The starting design is an antibody Fv modelled against a Dabb family protein from Gemmatimonas sp., where it sits across a helical stretch and the neighbouring strands.

Target: MPMLVHAVYFWLRPDLSDDERASFESNLKALSAIPSQGCYIGTPASTDRPVIDRTYTWALVLLFRDMAEHDAYQVHPAHQQFVAQNKSRWSRVQIYDSE

Starting design: VH: QVQLVQSGAEVKKPGASVKVSCKAFGYTFTDHGMHWVRQAPGQGLEWVGWISDGGDITRYAQKFQGRVTMTRDTSISTAYMELSRLRSDDTAVYYCAREKKVGPGSLYSWGQGTMVTVSS VL: DIQMTQSPSSVSASVGDRVTIACQASQYLDLYLNWYQQRPGKAPQLLIYKASILQSGVPSRFSGSGSGTDFTLTINSLQPEDFATYYCQQDLVYPETFGGGTKLEIK

Modelled complex:
């Protein structure tokens, strides 16, 4: 069965307070409660070569069984709340979907 | 039923300021952020900015940064947009628009628009 | 900022026709794309959000498709009330930029 990999990279605004940064991290990690086949959350690793983009703040990588599970995730109330609470906190988002 | 009622048309001279109001009805005002979008005569839609549901966070398009201030008064369910140092190319209809809770950033309910004319 | 390019800028069509309008983003949006209808002299109205979800009350002849950078609004069996200007808008990041619009005129 094909698996949909949904990889999202967030650049947080540089003017956020420490409380706002902590709130974003907490809210991001709460997304792991939404049904998926896997959910990985992290920050840039120590790997450092020219091809490696370490400029993002947080990564969210989700595994979905299919497009239907992805679409259910996107409309899930917890996901919508995350976006509503946090969209003002990022300056850039980069998304890579693969299957 | 959600309704947004905006203040009336304004005629201003270059260098002046304008403050447009947007009174909300039919929903819990503090549950939703407010966007402002403008449209110059015969032109497309241009996003001006957003103010959070709590009023403590604002985001403005770069071209308005330093000239626009968005505020809200929760006691009268009213949002405001003030634009200063007006110039002729600020002539436009200014809309307030409430975002959807499902799919934030989707502008589900719009005010009727406020024409601001800037002329010498 | 994310640039949104709509095409065509205008289209002439007859009642009953099928019309498609394209919107291209300068960055990958996933599903964060909305469509609006604006009739002359009126405020815009939300038609479609999350690329393909019809807003409540929107007739089923409207549909949205696409993801990523390329999106399409389709109107099947055009009606007299559909002659208006249509805008796409991204809501992934601030500023939430709009396309330049597509004016749909009666032939």

Binder residues carry H: for the heavy chain or L: for the light, and are numbered sequentially along each chain. Residues without a prefix belong to the target. All structures and outcomes here are computed rather than measured, so real binding may differ.

H:Trp50 and H:Arg59 rest against Ser88, while CDR-H3 lays H:Val102 on Gln80 and H:Pro104 on Val83 and Ala84. CDR-L3 gathers around Lys87, with a salt bridge from L:Glu96, a backbone hydrogen bond from L:Asp91 and the ring of L:Tyr94 alongside. On the strands, L:Leu92 meets Val93, and L:Tyr28 and L:Asp30 meet Ile95.

## Heavy position 102

Is the H:p.Val102Leu variant predicted to improve on the starting design? Yes, it is an improvement, and it becomes the best design so far.

This CDR-H3 residue lies against Gln80 before and after, and the longer leucine may fit the helix surface more comfortably. The gain comes even though L:Lys50 loses a hydrogen bond to the backbone of Gln74.

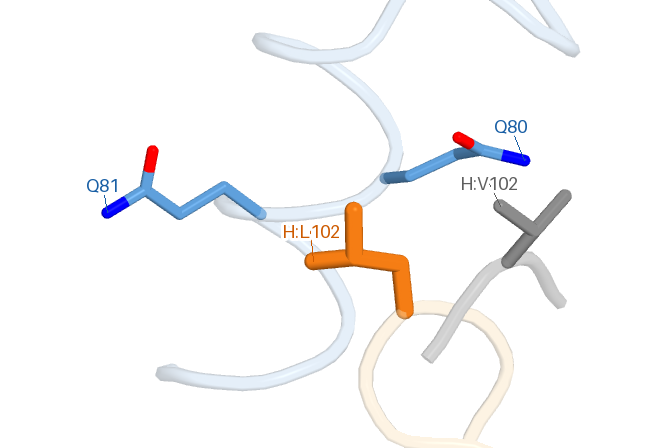
H:p.Val102Leu is shown with the old side chain in gray, the new one in orange, and target residues Gln80 and Gln81 in blue. Here and below, any dashes link polar atoms that lie close in one sampled model; the text goes by what most predictions agree on, which may be fewer bonds.

## Light position 32

Were the binder to carry L:p.Tyr32Lys, how would it fare against the best design so far? Likely far worse, so tyrosine stays.

The CDR-L1 ring only grazes Gln74, His79 and Val83, yet the lysine variant cannot be placed reliably on the target. The ring may fill space or support nearby loops in a way that a flexible, charged chain cannot.

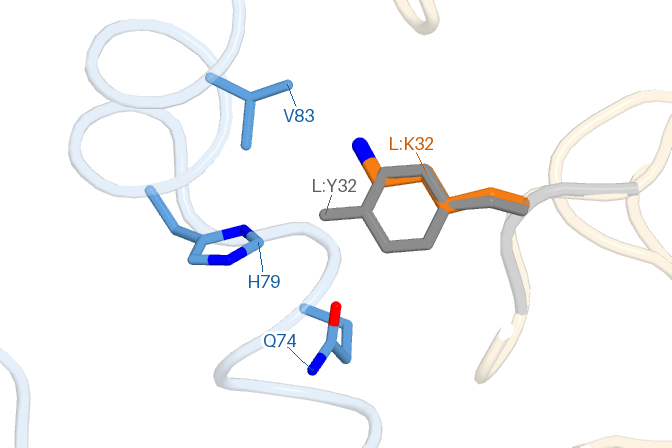
L:p.Tyr32Lys is laid onto the earlier design's pose, beside Gln74, His79 and Val83.

## Heavy position 59

Would H:p.Arg59Asp make the binder better? Probably not; it looks far worse and is dropped.

In CDR-H2, arginine leans on Arg13 and Ser88 and hydrogen-bonds to the Ser88 backbone. An acid would relieve the like-charge pairing with Arg13, but the variant has no dependable binding position. Arginine's reach and hydrogen bond may outweigh that repulsion.

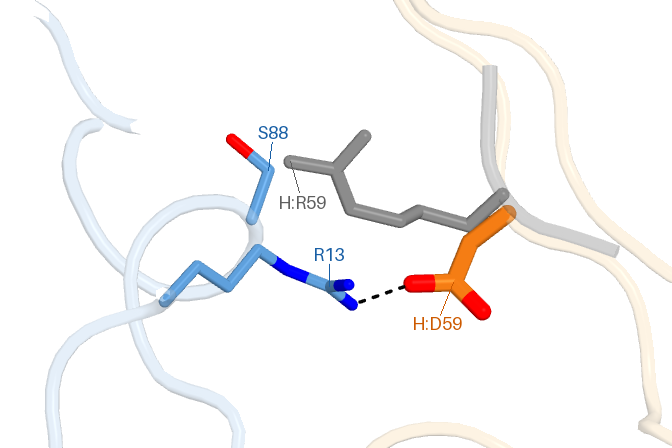
H:p.Arg59Asp appears with Arg13 and Ser88.

## Heavy position 102 and light position 93

Is a variant with both H:p.Leu102Phe and L:p.Val93Tyr predicted to bind more tightly than the best design so far? No, far less tightly in the model, and neither mutation is kept.

H:Leu102 contacts Gln80, and L:Val93 in CDR-L3 contacts Arg92. With aromatic rings at both positions, the arrangement of the complex becomes uncertain. Crowding is plausible, but neither mutation can be blamed alone.

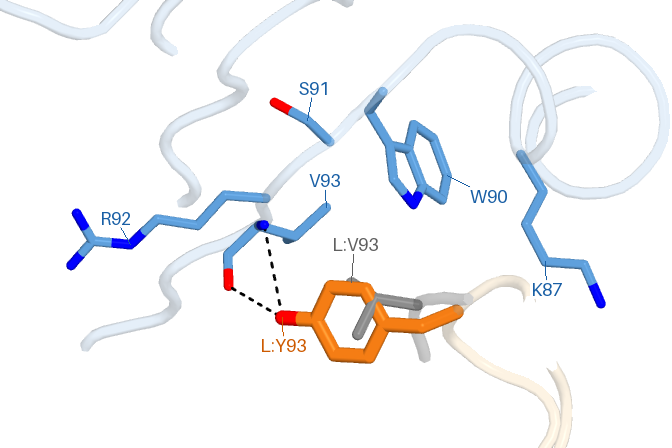
L:p.Val93Tyr is shown among Lys87, Trp90, Ser91, Arg92 and Val93 of the target.

## Heavy position 59 again

Is predicted binding gained or reduced with H:p.Arg59His? Greatly reduced, so arginine remains.

Histidine is shorter and mostly neutral, and again the model cannot settle on a placement. Together with the aspartate result, this suggests that the position needs arginine's long side chain to reach Arg13 and the Ser88 backbone.

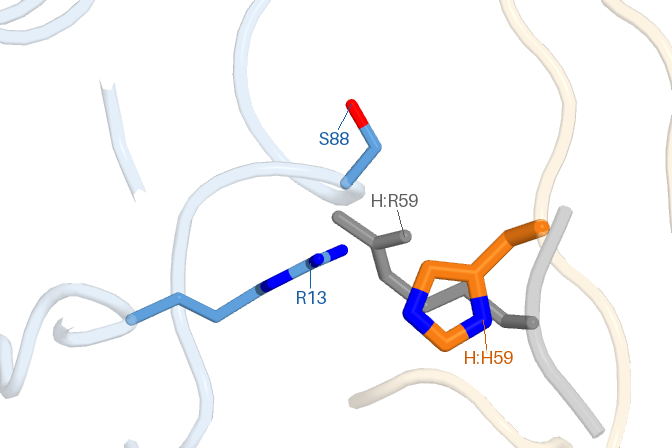
H:p.Arg59His is drawn beside Arg13 and Ser88.

## Light position 28

Is L:p.Tyr28Glu predicted to be an improvement on the best design so far? No, the two are roughly equal, and tyrosine is retained.

The CDR-L1 tyrosine lies over Ile95 and Asp97 and hydrogen-bonds to the latter. Glutamate keeps the Ile95 contact but gives up the bond and brings a negative charge near Asp97. That bond therefore seems dispensable.

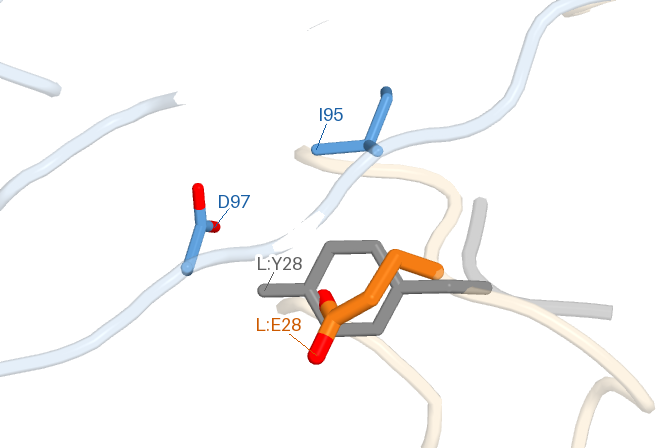
L:p.Tyr28Glu is seen with Ile95 and Asp97.

## Light position 52

How would the binder fare if it carried L:p.Ser52Arg? Likely better than the best design so far, and the mutation is carried forward.

Serine in CDR-L2 has no lasting contact with the target. Arginine is long enough to form a salt bridge with Asp71 on a helix, and this added anchor probably explains the gain.

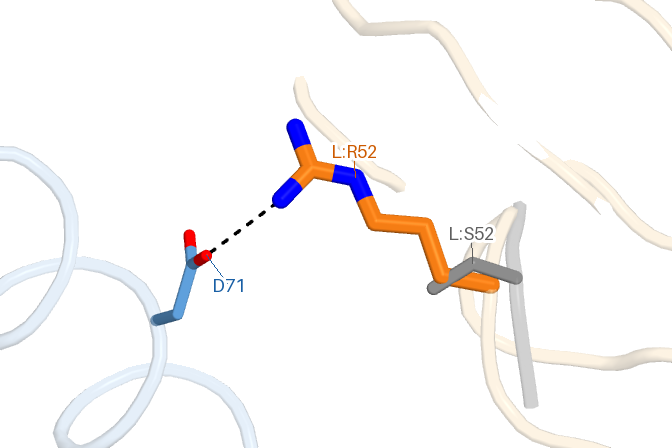
L:p.Ser52Arg is shown with Asp71.

## Light position 96

Would L:p.Glu96Asp make the binder better? Probably, yes, and it joins the best design so far.

Both acids form a salt bridge from CDR-L3 to Lys87, so the contacts alone do not explain the difference. Aspartate, one carbon shorter and less flexible, may hold the lysine in a more favorable geometry.

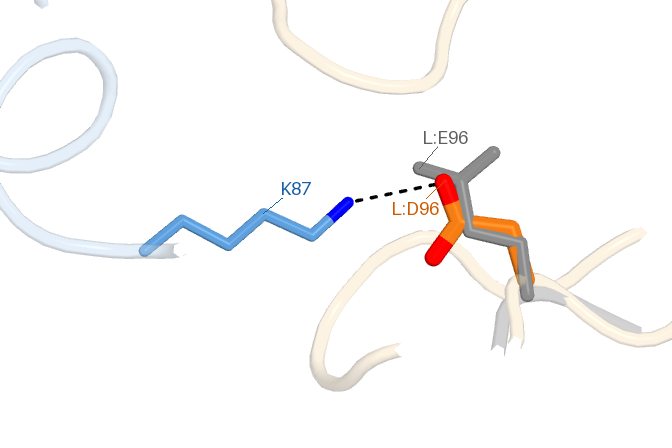
L:p.Glu96Asp appears next to Lys87.

## Light position 30

Is the L:p.Asp30Gly variant expected to bind more tightly than the best design so far? No, its predicted binding is far weaker, and aspartate stays.

Although close to the like charge of Asp97, this CDR-L1 aspartate now hydrogen-bonds to His70 and Gln74. Glycine merely brushes Ile95. L:Tyr28 also loses its hold on Asp97, and L:Tyr32 loses a hydrogen bond to Gln74, suggesting that the wider loop loosens.

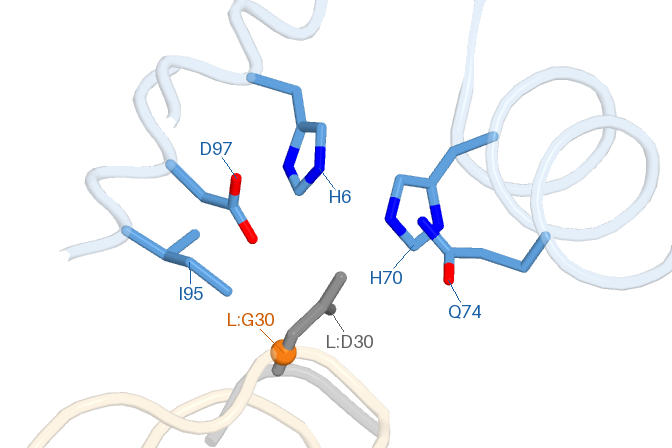
L:p.Asp30Gly is drawn with His6, His70, Gln74, Ile95 and Asp97.

## Light position 28 again

Does modelled binding rise or fall with L:p.Tyr28Arg? It falls, and the variant is set aside.

Arginine still meets Ile95 and replaces tyrosine's hydrogen bond to Asp97 with a salt bridge, while L:Asp30 gains a hydrogen bond to His6. However, L:Leu31 comes away from His70, and L:Tyr32 loses its bond to Gln74. Since glutamate is tolerated here, the loop's overall fit may matter more than charge pairing.

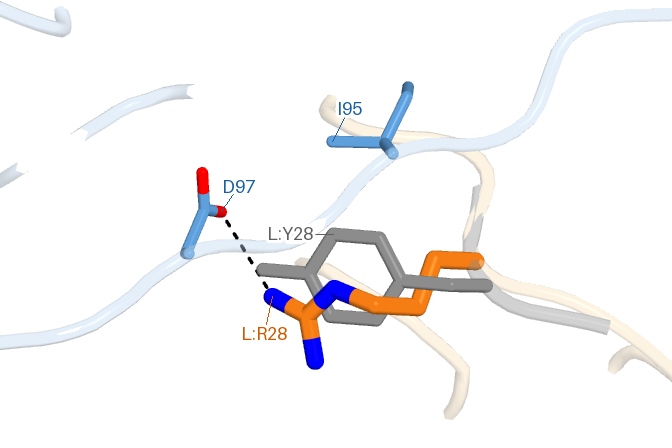
L:p.Tyr28Arg is shown beside Ile95 and Asp97.

## Light position 92

Is L:p.Leu92Lys predicted to improve on the best design so far? No, it is a large step backward, so leucine is kept.

This CDR-L3 leucine covers Val93 and Ile95, and its backbone hydrogen-bonds to Trp90. With lysine, no trustworthy complex emerges. Burying a charge against that hydrophobic strand surface is probably costly.

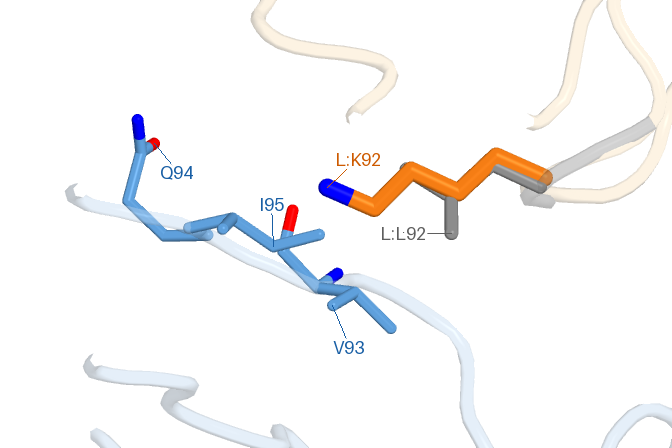
L:p.Leu92Lys is overlaid on the earlier design's pose, with Val93, Gln94 and Ile95.

## Heavy position 108

Were the binder to carry H:p.Tyr108Asp, how would it compare with the best design so far? Likely better, and the mutation is adopted.

Neither residue at this CDR-H3 position touches the target consistently, and H:Pro104 loses its backbone hydrogen bond to Lys87. The contacts do not account for the gain, which could come indirectly from loop shape or overall charge.

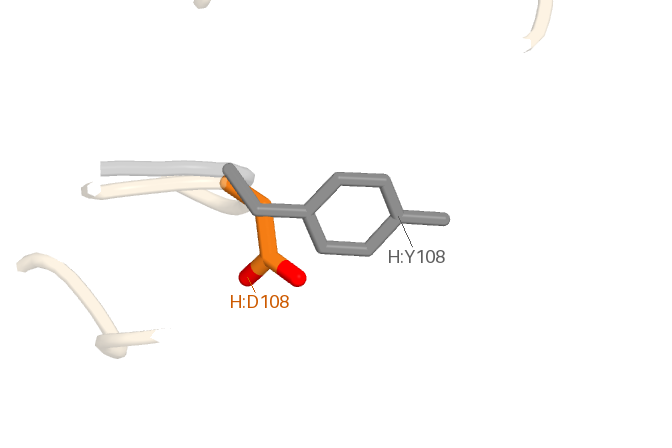
H:p.Tyr108Asp is shown with no target residue close enough to draw.

## Heavy position 54

Would H:p.Gly54Asp make the binder better? Probably not; it looks essentially unchanged, and glycine stays.

This CDR-H2 position makes no sustained target contact with either residue, so the added acid apparently finds neither a partner nor an obstacle.

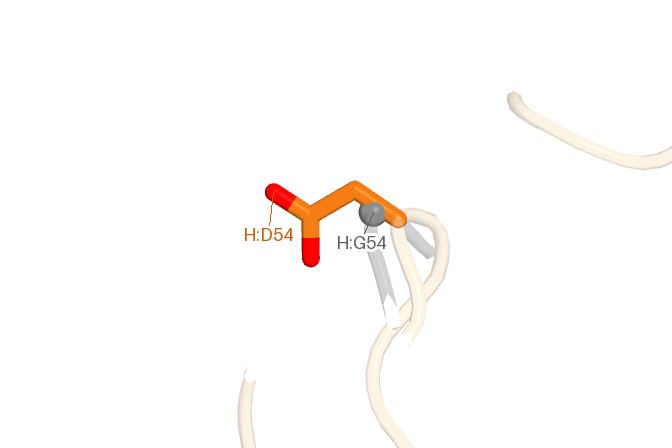
H:p.Gly54Asp appears without any target residue in drawing range.

## Heavy position 106 and light position 50

Is a variant combining H:p.Ser106Gln and L:p.Lys50Ser predicted to bind more tightly than the best design so far? Yes, more tightly in the model, and both mutations are carried forward.

The CDR-H3 position has no regular target contact before or after. In CDR-L2, lysine only skims Gln74 and Gln80, and serine keeps neither contact. Removing a poorly paired charge may help, but the contacts give no clear explanation, and the two effects cannot be separated.

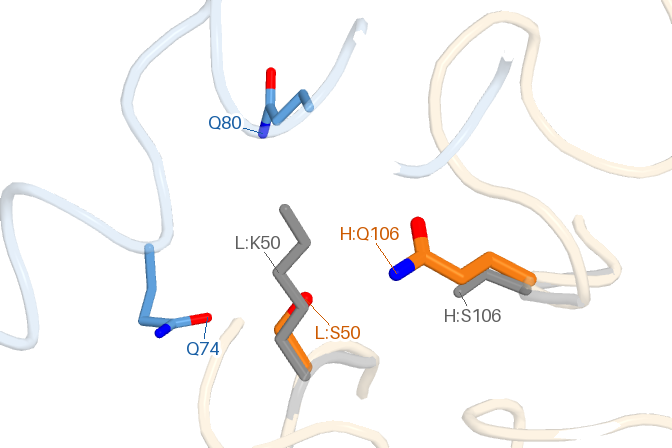
L:p.Lys50Ser and H:p.Ser106Gln are drawn with Gln74 and Gln80.

## Light position 94

Is predicted binding gained or reduced with L:p.Tyr94Phe? Neither; it is about the same, and tyrosine remains.

Both rings sit against Lys87 and Ser88 from CDR-L3. Phenylalanine lacks only the hydroxyl group, which thus appears to add little here.

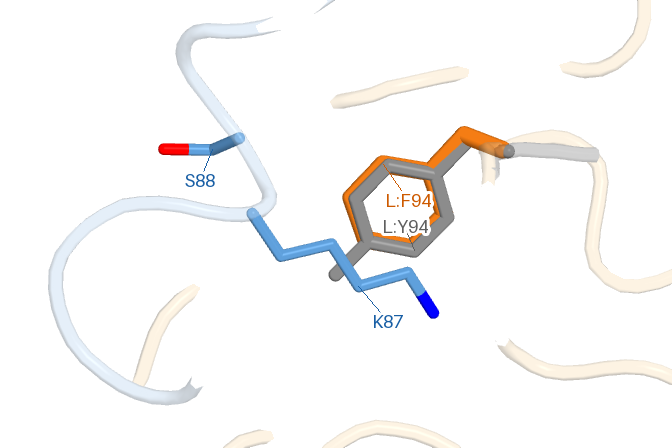
L:p.Tyr94Phe is seen alongside Lys87 and Ser88.

## Heavy position 105

Is H:p.Gly105Asp expected to be an improvement on the best design so far? No, it is a step backward and is not kept.

The CDR-H3 glycine makes only glancing contact with Lys87. Aspartate presses against that lysine and forms a salt bridge, but H:Pro104 loses its own contact with it. Lys87 already has a partner in L:Asp96, so a second acid may add too little to pay for disturbing the loop.

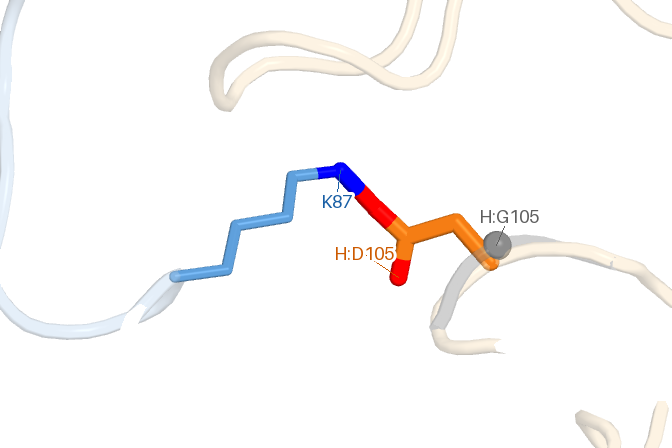
H:p.Gly105Asp is shown with Lys87.

## Heavy position 102 again

How would a binder carrying H:p.Leu102Tyr fare? Likely on par with the best design so far, so leucine stays.

Leucine by now rests against Gln81, and tyrosine does the same. The position seems to have room for a ring without benefiting from one. This hints, without proving it, that L:p.Val93Tyr is the more harmful half of the earlier aromatic pair.

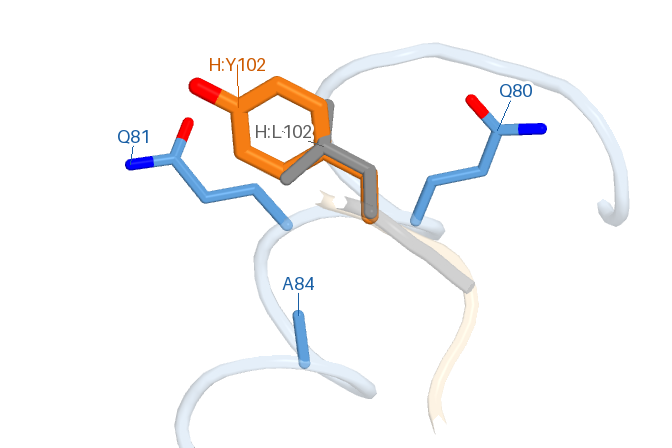
H:p.Leu102Tyr appears with Gln80, Gln81 and Ala84.

## The best design overall

The best design carries H:p.Val102Leu, H:p.Ser106Gln, H:p.Tyr108Asp, L:p.Lys50Ser, L:p.Ser52Arg and L:p.Glu96Asp. It is predicted to be far better than the starting design, and its interface is modelled with confidence.

Its sequence: VH: QVQLVQSGAEVKKPGASVKVSCKAFGYTFTDHGMHWVRQAPGQGLEWVGWISDGGDITRYAQKFQGRVTMTRDTSISTAYMELSRLRSDDTAVYYCAREKKLGPGQLDSWGQGTMVTVSS VL: DIQMTQSPSSVSASVGDRVTIACQASQYLDLYLNWYQQRPGKAPQLLIYSARILQSGVPSRFSGSGSGTDFTLTINSLQPEDFATYYCQQDLVYPDTFGGGTKLEIK

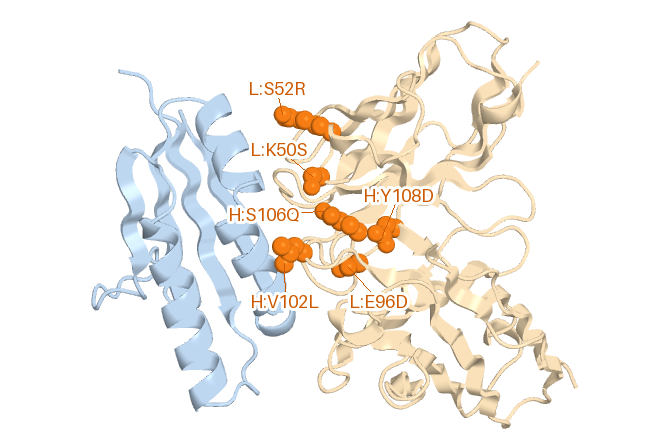
The whole final complex is shown with the target in pale blue, the binder in pale orange and the side chains that differ from the start as orange spheres.

## What does this target want from a binder?

The predictions favor surrounding Lys87 with a short acid at L:Asp96, an aromatic ring at L:Tyr94, the backbone of L:Asp91 and the ring of H:Pro104. Around that centre, they favor long H:Arg59 reaching Ser88, hydrophobic L:Leu92 on the strand at Val93, aromatic L:Tyr32 beside Val83, and L:Asp30 hydrogen-bonding to His70. Every replacement tried at those four positions looks far worse.

Along the helical surface, the predictions prefer L:Arg52 opposite Asp71, and leucine over valine at H:102, where tyrosine does about as well as leucine. They also favor H:Asp108, and H:Gln106 together with L:Ser50, for reasons the contacts leave open.

They argue against lysine at L:32 or L:92, aspartate or histidine at H:59, glycine at L:30, and aromatic rings at H:102 and L:93 together. They also discourage choosing a residue by charge alone: arginine at L:28 and aspartate at H:105 each gain a salt bridge, yet cost neighbouring contacts and fare worse. The new salt bridge they favor comes from a position that previously had no stable contact with the target.